# Editing a minibinder against a ribonuclease P protein

The target was the protein component of ribonuclease P from Actinomycetota, part of the enzyme that trims precursor tRNAs.

Target sequence: MKRRYRLSRSRDFDAVYRQGRSVSTRFLTLHWFPREDDPAGSPRLGLAVPRAVGNAAARNRLKRQLRETWQELAGDVPSGRDYVLVARAGIAEPADTRGHGWLVEQVADVLGKAAA

Starting minibinder, 89 residues: MKIDLEKATKVIKNKEDGSENYYFEINGKKYVLDAYKYKENSPYGLDVYFIPEKYDVDLFLEPFPNIKTLEEISEKGKEVIDEIEEEEQ

Structure prediction before any mutation:
């Protein structure tokens, strides 16, 4: 993920995670917060995988899967916002066994809920 | 410049996917260099992330595909960490 699309400052992450709006599906939570410093700026993503999701290997694999999926869908993501996508417990096993298409559906689902 | 992988505070080698996770603590922040190969003779991939103190999550920062050596892992890892540390000042 290119530098201009990543959410890297601790204070920006805190703003989205603590003060942002959020929606949840069974497997994902999406938080978002306006970019007050750049209202027309590109969306930035912080991808958060809690330790409860699995061991280090499972979490690393899921992070790669989710990053790739987000990049495929990013053209539909509103500008001027910072986002934090949080994996929920239980996502790793179906992400591995049902494959990429299933994970795309999960991310699209939570994005659809955020747009509603 | 580069980060010294021998000075990692912890190294986890994962037999499931062959990844090696190098942990560092810099200015009170914890960083992880996740070096991995999809198969024995492939290039490395590197994922850089940090572990926020307040939250029990891995926060992904940046990927680097097609890395040929551990020296390149060290260089790319330091580049990202230095950039983050400068932004936090």
């Amino acid at each position: 993920m290119k530098r201009r699309y990543r959410l890297s400052r601790s204070r920006d992450f805190d703003a989205v995670y603590r003060q942002g709006r959020s929606v949840s599906t069974r497997f994902l939570t999406l938080h978002w917060f306006p970019r007050e410093d750049d209202p027309a700026g590109s969306p930035r993503l912080g991808l958060a995988v809690p330790r409860a999701v699995g061991n280090a290997a499972a979490r690393n694999r899921l992070k790669r899967q989710l990053r790739e999926t987000w990049q495929e869908l990013a053209g539909d993501v509103p500008s001027g916002r910072d986002y934090v996508l949080v994996a929920r417990a239980g996502i790793a096993e179906p992400a591995d066994t049902r494959g990429h298409g299933w994970l795309v559906e999960q991310v699209a689902d939570v994005l659809g809920k955020a747009a509603a | 410049m580069k980060i010294d992988l021998e000075k990692a505070t912890k190294v986890i080698k994962n037999k499931e996917d062959g990844s090696e996770n190098y942990y560092f603590e810099i200015n009170g922040k914890k960083y992880v260099l996740d070096a991995y190969k999809y198969k024995e003779n492939s290039p490395y991939g590197l994922d850089v992330y940090f572990i926020p103190e307040k939250y029990d999550v891995d926060l992904f920062l940046e990927p680097f595909p097609n890395i040929k050596t551990l020296e390149e892992i060290s260089e790319k890892g330091k580049e990202v960490i230095d950039e983050i540390e400068e932004e936090e000042q």

Nothing was measured in the laboratory: all structures and effects on binding were predicted by a computational model.

The site combined an exposed strand with many basic side chains. The binder's fifth strand and the loop before it formed backbone hydrogen bonds with target L47, V49 and R51. On one side, binder Y55 rested against the target helix bearing F13, D14, Y17 and R18. On the other, the binder's sheet met the target helix bearing N60, K63, R64 and R67. The acidic end of the binder's helix reached target R3, R6, S8 and S10.

Each variant was made from the current lead, the best design up to that point, and compared with it.

## 1. D58E and I84T

Binder D58, in the fifth strand, paired its backbone with target V49 and formed salt bridges with target R59 and K63. I84, in the binder's helix, lay against target S8. With both edits, the modelled interaction was about as strong as before, and the starting design remained the current lead. Glutamate kept the salt bridges but not the backbone bond, while threonine only grazed S8. New contacts elsewhere with target R6 and S10 may have offset the losses.

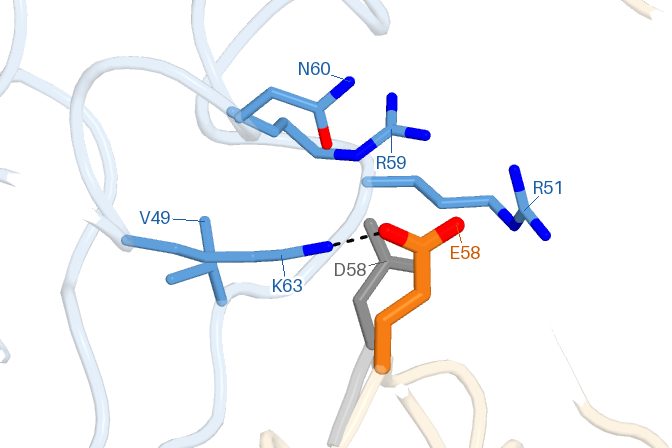
Binder edit D58E, with the old side chain in gray, the new one in orange, and target V49, R51, R59, N60 and K63 in blue. Throughout, dashed lines are the polar contacts of just the one model drawn; some don't hold up in repeat predictions, and the text doesn't count them.

## 2. Y49W

Y49, in the binder's fourth strand, hydrogen-bonded to target N60 and K63 and leaned on K63. Tryptophan left predicted affinity essentially unchanged and was not adopted. It stayed against K63 without the hydrogen bonds, suggesting that they were dispensable or that the larger ring made up for them.

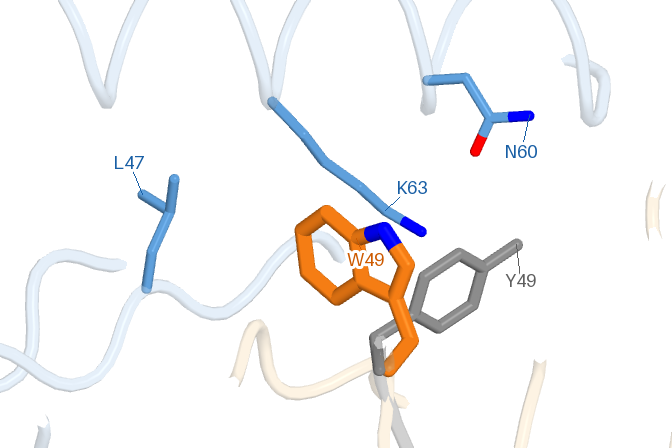
Binder edit Y49W beside target L47, N60 and K63.

## 3. D34T and P63Y

Binder D34, in the third strand, formed a salt bridge with target R64, and binder P63, in the fifth, touched target M1 and R67. By the model, this variant was about as likely to bind as the current lead, which stayed. Tyrosine rested on R67, while threonine merely brushed target N60. R64 lost its salt bridges to binder positions 34 and 17, but contacts appeared with target N55 and A57. Gains and losses may have cancelled.

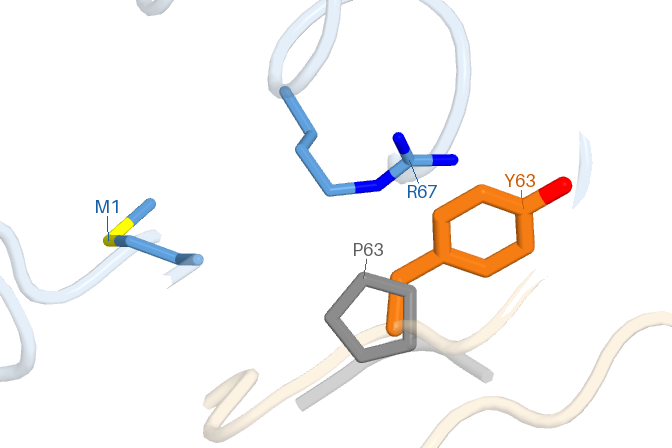
Binder edit P63Y with target M1 and R67.

## 4. D34K

This edit reversed the charge of binder D34, the partner of target R64. The result was a poorer predicted binder and was dropped. The model could not place it reliably on the target, so there were no new contacts to interpret. Repulsion between lysine and R64 was a plausible cause, since uncharged threonine had been tolerated alongside P63Y.

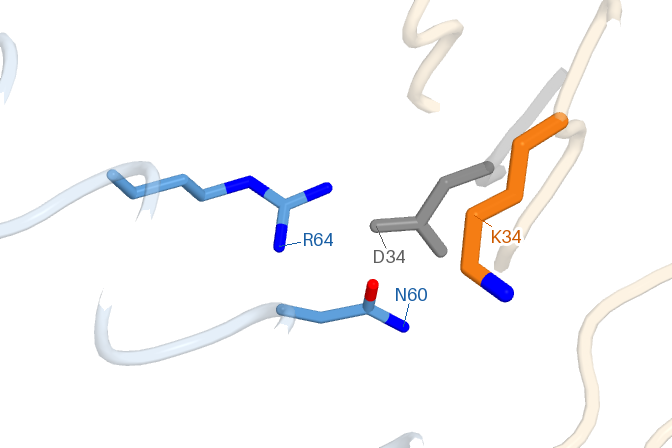
Binder edit D34K near target N60 and R64.

## 5. N41D and D56N

Both positions lay in binder loops. N41 had no lasting contact with the target, whereas D56 held target R51 through packing, a backbone hydrogen bond and a salt bridge. The pair made little difference to expected affinity and was set aside. Binder D41 also failed to engage the target, and N56 kept only the packing, suggesting that the charge at position 56 contributed little.

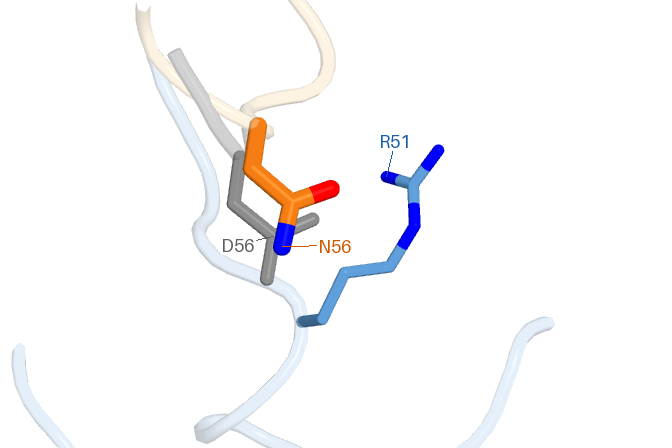
Binder edit D56N next to target R51.

## 6. Y55E and E83Y

Binder loop residue Y55 nestled against target F13, Y17 and R18 and hydrogen-bonded to target D14 and R18. E83, in the binder's helix, formed salt bridges with target R3 and R6. The model rated the variant less likely to bind, and neither edit was kept. No trustworthy bound arrangement emerged. Losing the aromatic packing, losing the salt bridges, or both could have been responsible.

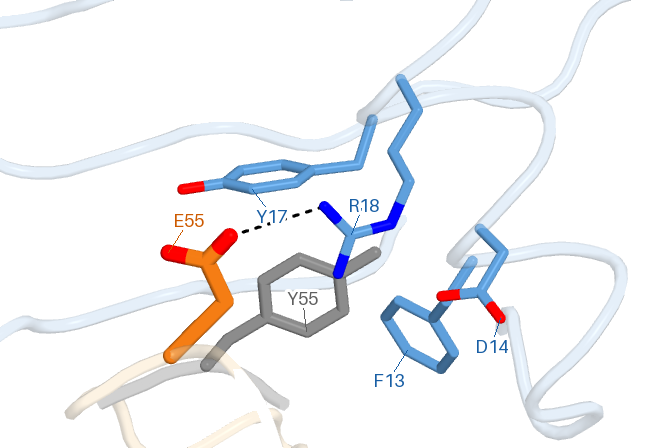
Binder edit Y55E among target F13, D14, Y17 and R18.

## 7. P63W

Binder P63, which touched target M1 and R67, became tryptophan. The modelled interaction got stronger, and this variant became the current lead. W63 lay against R67. A broad indole ring suits an arginine side chain, and removing proline may also have relaxed the strand. Tyrosine had brought no net gain here, but its ring was smaller and the accompanying D34T could have masked a benefit.

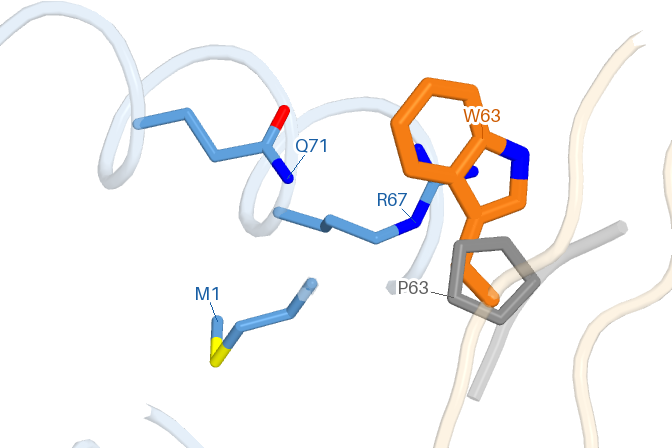
Binder edit P63W with target M1, R67 and Q71.

## 8. Y55F

This edit removed the hydroxyl from binder Y55, which in the current lead hydrogen-bonded to target D14 while its ring met target F13, Y17 and R18. The change was expected to reduce affinity, so tyrosine stayed. Phenylalanine preserved the packing but lost the bond to D14, and binder Y49 also lost its hydrogen bond to target K63. The hydroxyl therefore seemed to add something the ring alone could not supply.

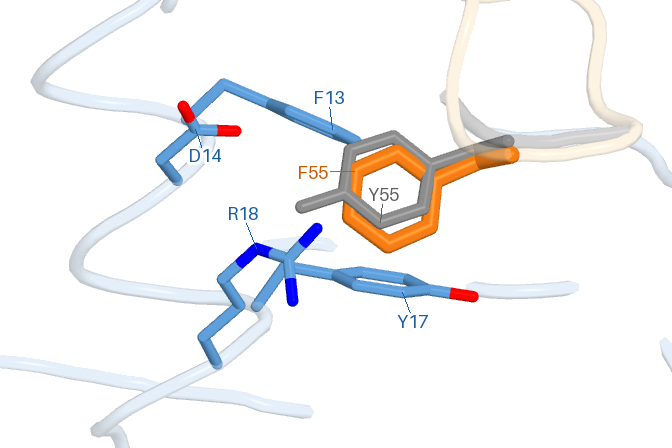
Binder edit Y55F beside target F13, D14, Y17 and R18.

## 9. Y49W and V57M

Binder Y49 hydrogen-bonded to target N60 and K63, and binder V57, in the fifth strand, sat against target A48, V49 and P50. Together the edits gave a far better predicted binder, which became the current lead. W49 covered target L47 and V49 as well as K63. M57 reached target F13 and Y17 while retaining A48 and P50. Broader hydrophobic contact around the target strand was the likely reason. Y49W alone had been neutral in the starting design, but V57M was not tried alone, so the gain could have come from methionine or from the combination.

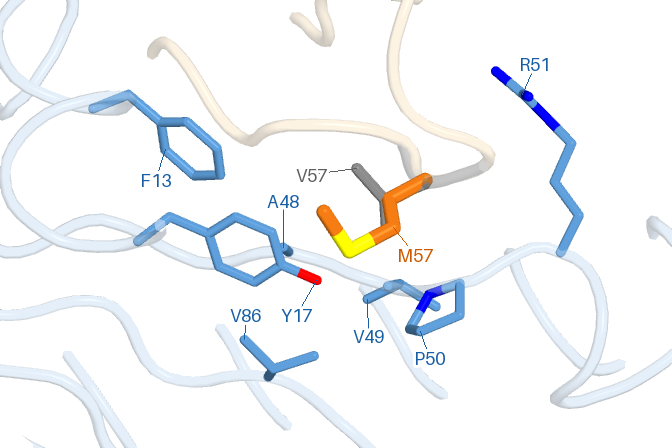
Binder edit V57M with target F13, Y17, A48, V49, P50, R51 and V86.

## 10. P52D

P52, in a binder loop, made only glancing contact with target R51. Aspartate left the modelled interaction much the same and was not retained. It found no stable partner, suggesting that simply adding negative charge near this basic target achieved little.

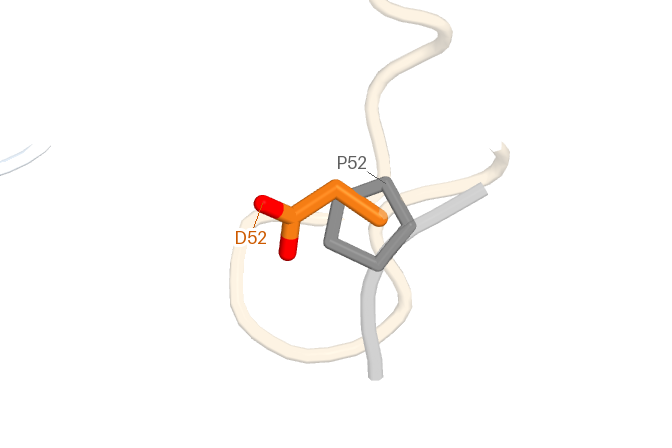
Binder edit P52D, with no target residue near enough to be drawn.

## 11. N14F

N14, in the binder's first strand, touched target A57. Phenylalanine was expected to enhance affinity and joined the current lead. Its ring spread over target A56, A57 and N60, while binder S19 switched its hydrogen bond from target R64 to N60. The small alanine side chains probably offered a shallow nonpolar surface that a ring covered better than an amide.

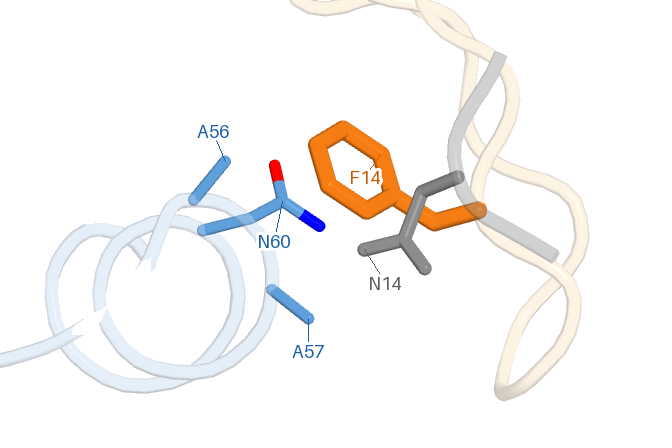
Binder edit N14F by target A56, A57 and N60.

## 12. D56N

Binder D56, still paired with target R51 through backbone and charge, was now edited alone. The variant was neither a better nor a poorer predicted binder, and aspartate stayed. Asparagine kept the backbone bond and packing and replaced the salt bridge with a hydrogen bond. As in variant 5, the charge appeared optional.

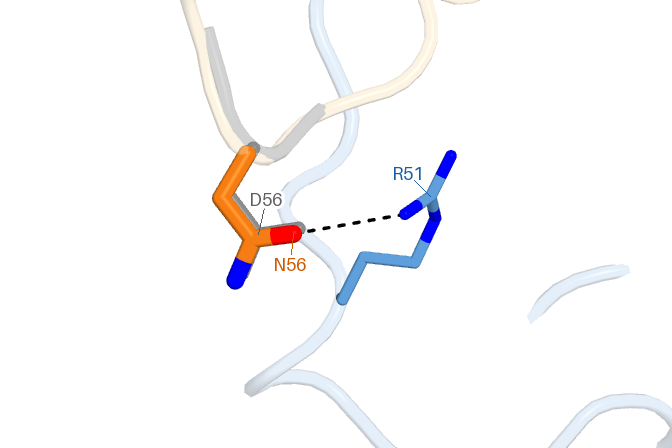
Binder edit D56N with target R51.

## 13. E62L and F64Y

In the binder's fifth strand, E62 formed a salt bridge with target R6, and F64 scarcely reached target R3. Predicted affinity held about level, leaving the current lead in place. Leucine rested against R6, and tyrosine had no persistent target contact. Binder E87 picked up a salt bridge to R6, which may have compensated for the loss of E62.

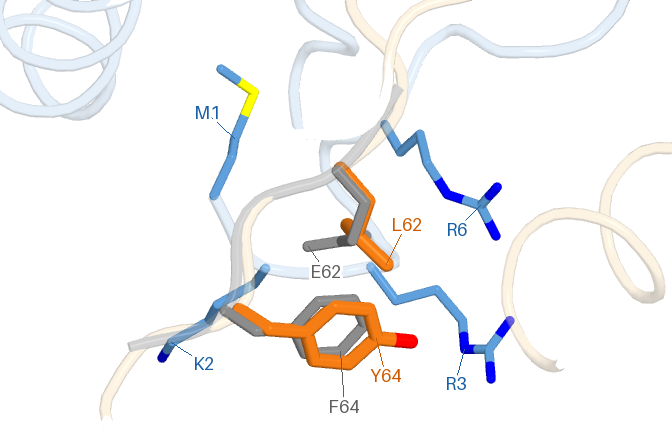
Binder edits E62L and F64Y near target M1, K2, R3 and R6.

## 14. F14D and L61I

Binder F14 covered target A56, A57 and N60, whereas binder L61, in the fifth strand, only skimmed target R6. The edits weakened the modelled interaction and were discarded. The new aspartate hardly met A57, and isoleucine skimmed R6 much as leucine had. Loss of the ring was the likelier cause, consistent with variant 11, although an effect of L61I could not be excluded.

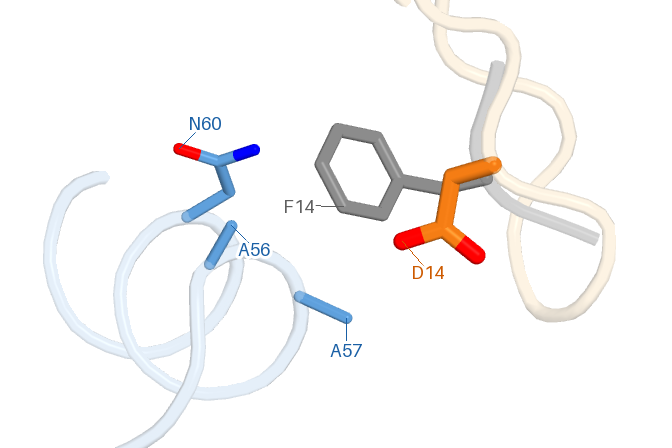
Binder edit F14D beside target A56, A57 and N60.

## 15. I84S and E87D

In the binder's helix, I84 lay against target S8, while E87 hydrogen-bonded to S8 and touched target R9. By the model, the variant was more likely to bind, and it became the current lead. S84 made little contact, but D87 kept the bond to S8, and binder D87 and E86 each gained a salt bridge to target R3. Better charge pairing plausibly outweighed losses elsewhere, including the contact between binder M57 and target F13. Neither edit was tried separately, so the credit belonged to the pair.

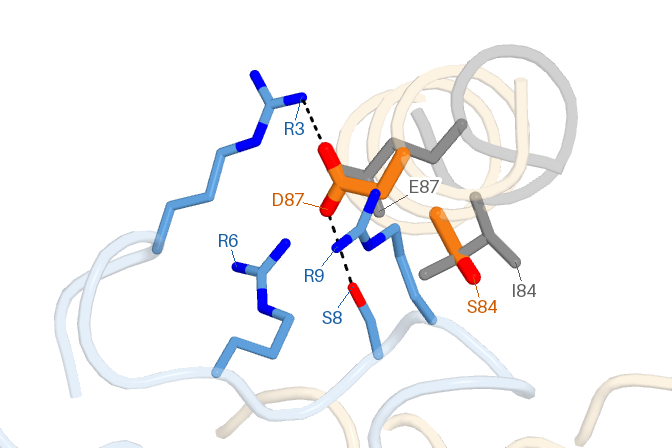
Binder edits E87D and I84S with target R3, R6, S8 and R9.

## 16. M57I

Binder M57 now touched target Y17, A48 and P50. Isoleucine made a poorer predicted binder, so methionine was retained. The new side chain met target F13 and P50 but missed Y17 and A48. Like the original valine, isoleucine branches near the backbone, and it probably lacked methionine's reach and flexibility between the target's strand and helix.

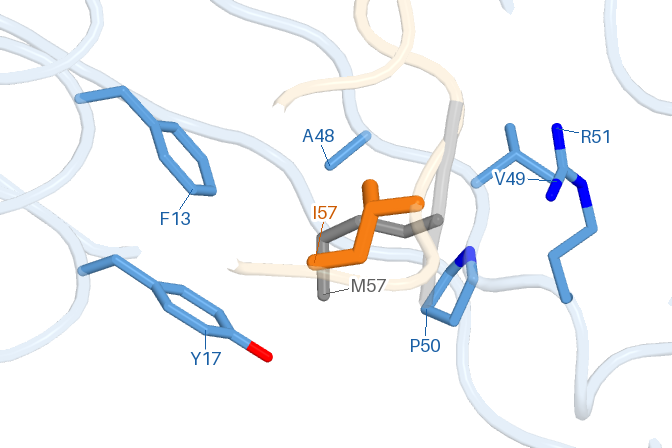
Binder edit M57I among target F13, Y17, A48, V49, P50 and R51.

## 17. I51Y

I51, in the binder's fourth strand, lightly brushed target R51. Tyrosine was expected to reduce affinity and was not kept. Its ring settled against R51, but binder D56 lost its salt bridge there, and binder E86 and D87 lost theirs to target R3, while binder D58 gained one to target R59. Because the charge on D56 had seemed optional, the losses at R3 or a poor fit of the bulkier ring were likelier explanations.

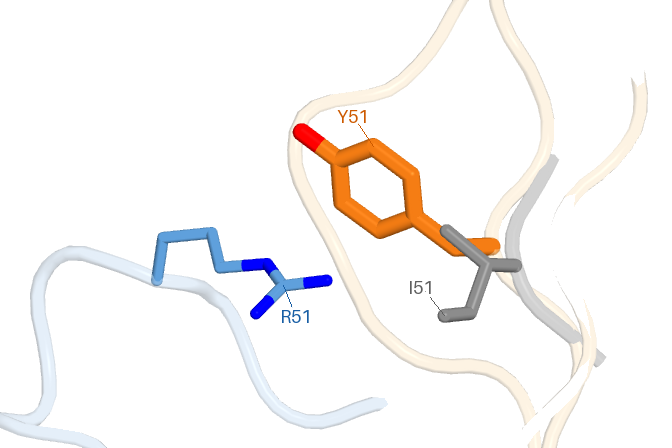
Binder edit I51Y beside target R51.

## The final design

Variant 15 was the best overall and a far better predicted binder than the start. It carried N14F, Y49W, V57M, P63W, I84S and E87D, and its interface was modelled with confidence.

Final sequence: MKIDLEKATKVIKFKEDGSENYYFEINGKKYVLDAYKYKENSPYGLDVWFIPEKYDMDLFLEWFPNIKTLEEISEKGKEVIDESEEDEQ

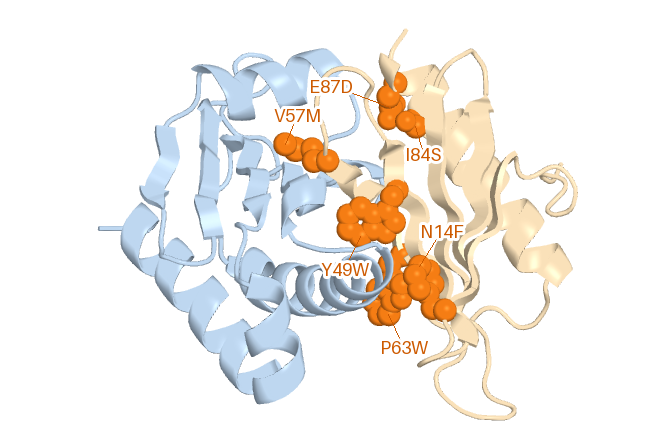
The final complex, with the target in pale blue, the binder in pale orange, and side chains that differ from the start as orange spheres.

## What this target wants from a binder

The predictions favored a binder whose backbone at positions 56, 58 and 60 paired with target R51, V49 and L47, surrounded by large, mostly nonpolar side chains. Binder W49 and flexible M57 together covered that strand and its neighboring helices. Binder F14 suited the patch at target A56 and A57, and binder W63 lay along target R67 and Q71. Position 55 favored tyrosine, with its ring against target F13 and Y17 and its hydroxyl available to target D14.

Around this core, the predictions favored acids with definite partners: binder D17 and D34 for target R64, D47 for target R67, D58 for target K63, and E83, E86 and D87 for target R3 and R6, with D87 accompanied by a small serine at 84. The charges at binder positions 56 and 62 appeared replaceable, and an unpaired acid at 52 added nothing.

The predictions argued against lysine at binder position 34, removing the hydroxyl at 55, isoleucine at 57 and tyrosine at 51. They also disfavored variants that replaced the ring at 14 or 55 with an acid, though each of those carried another edit.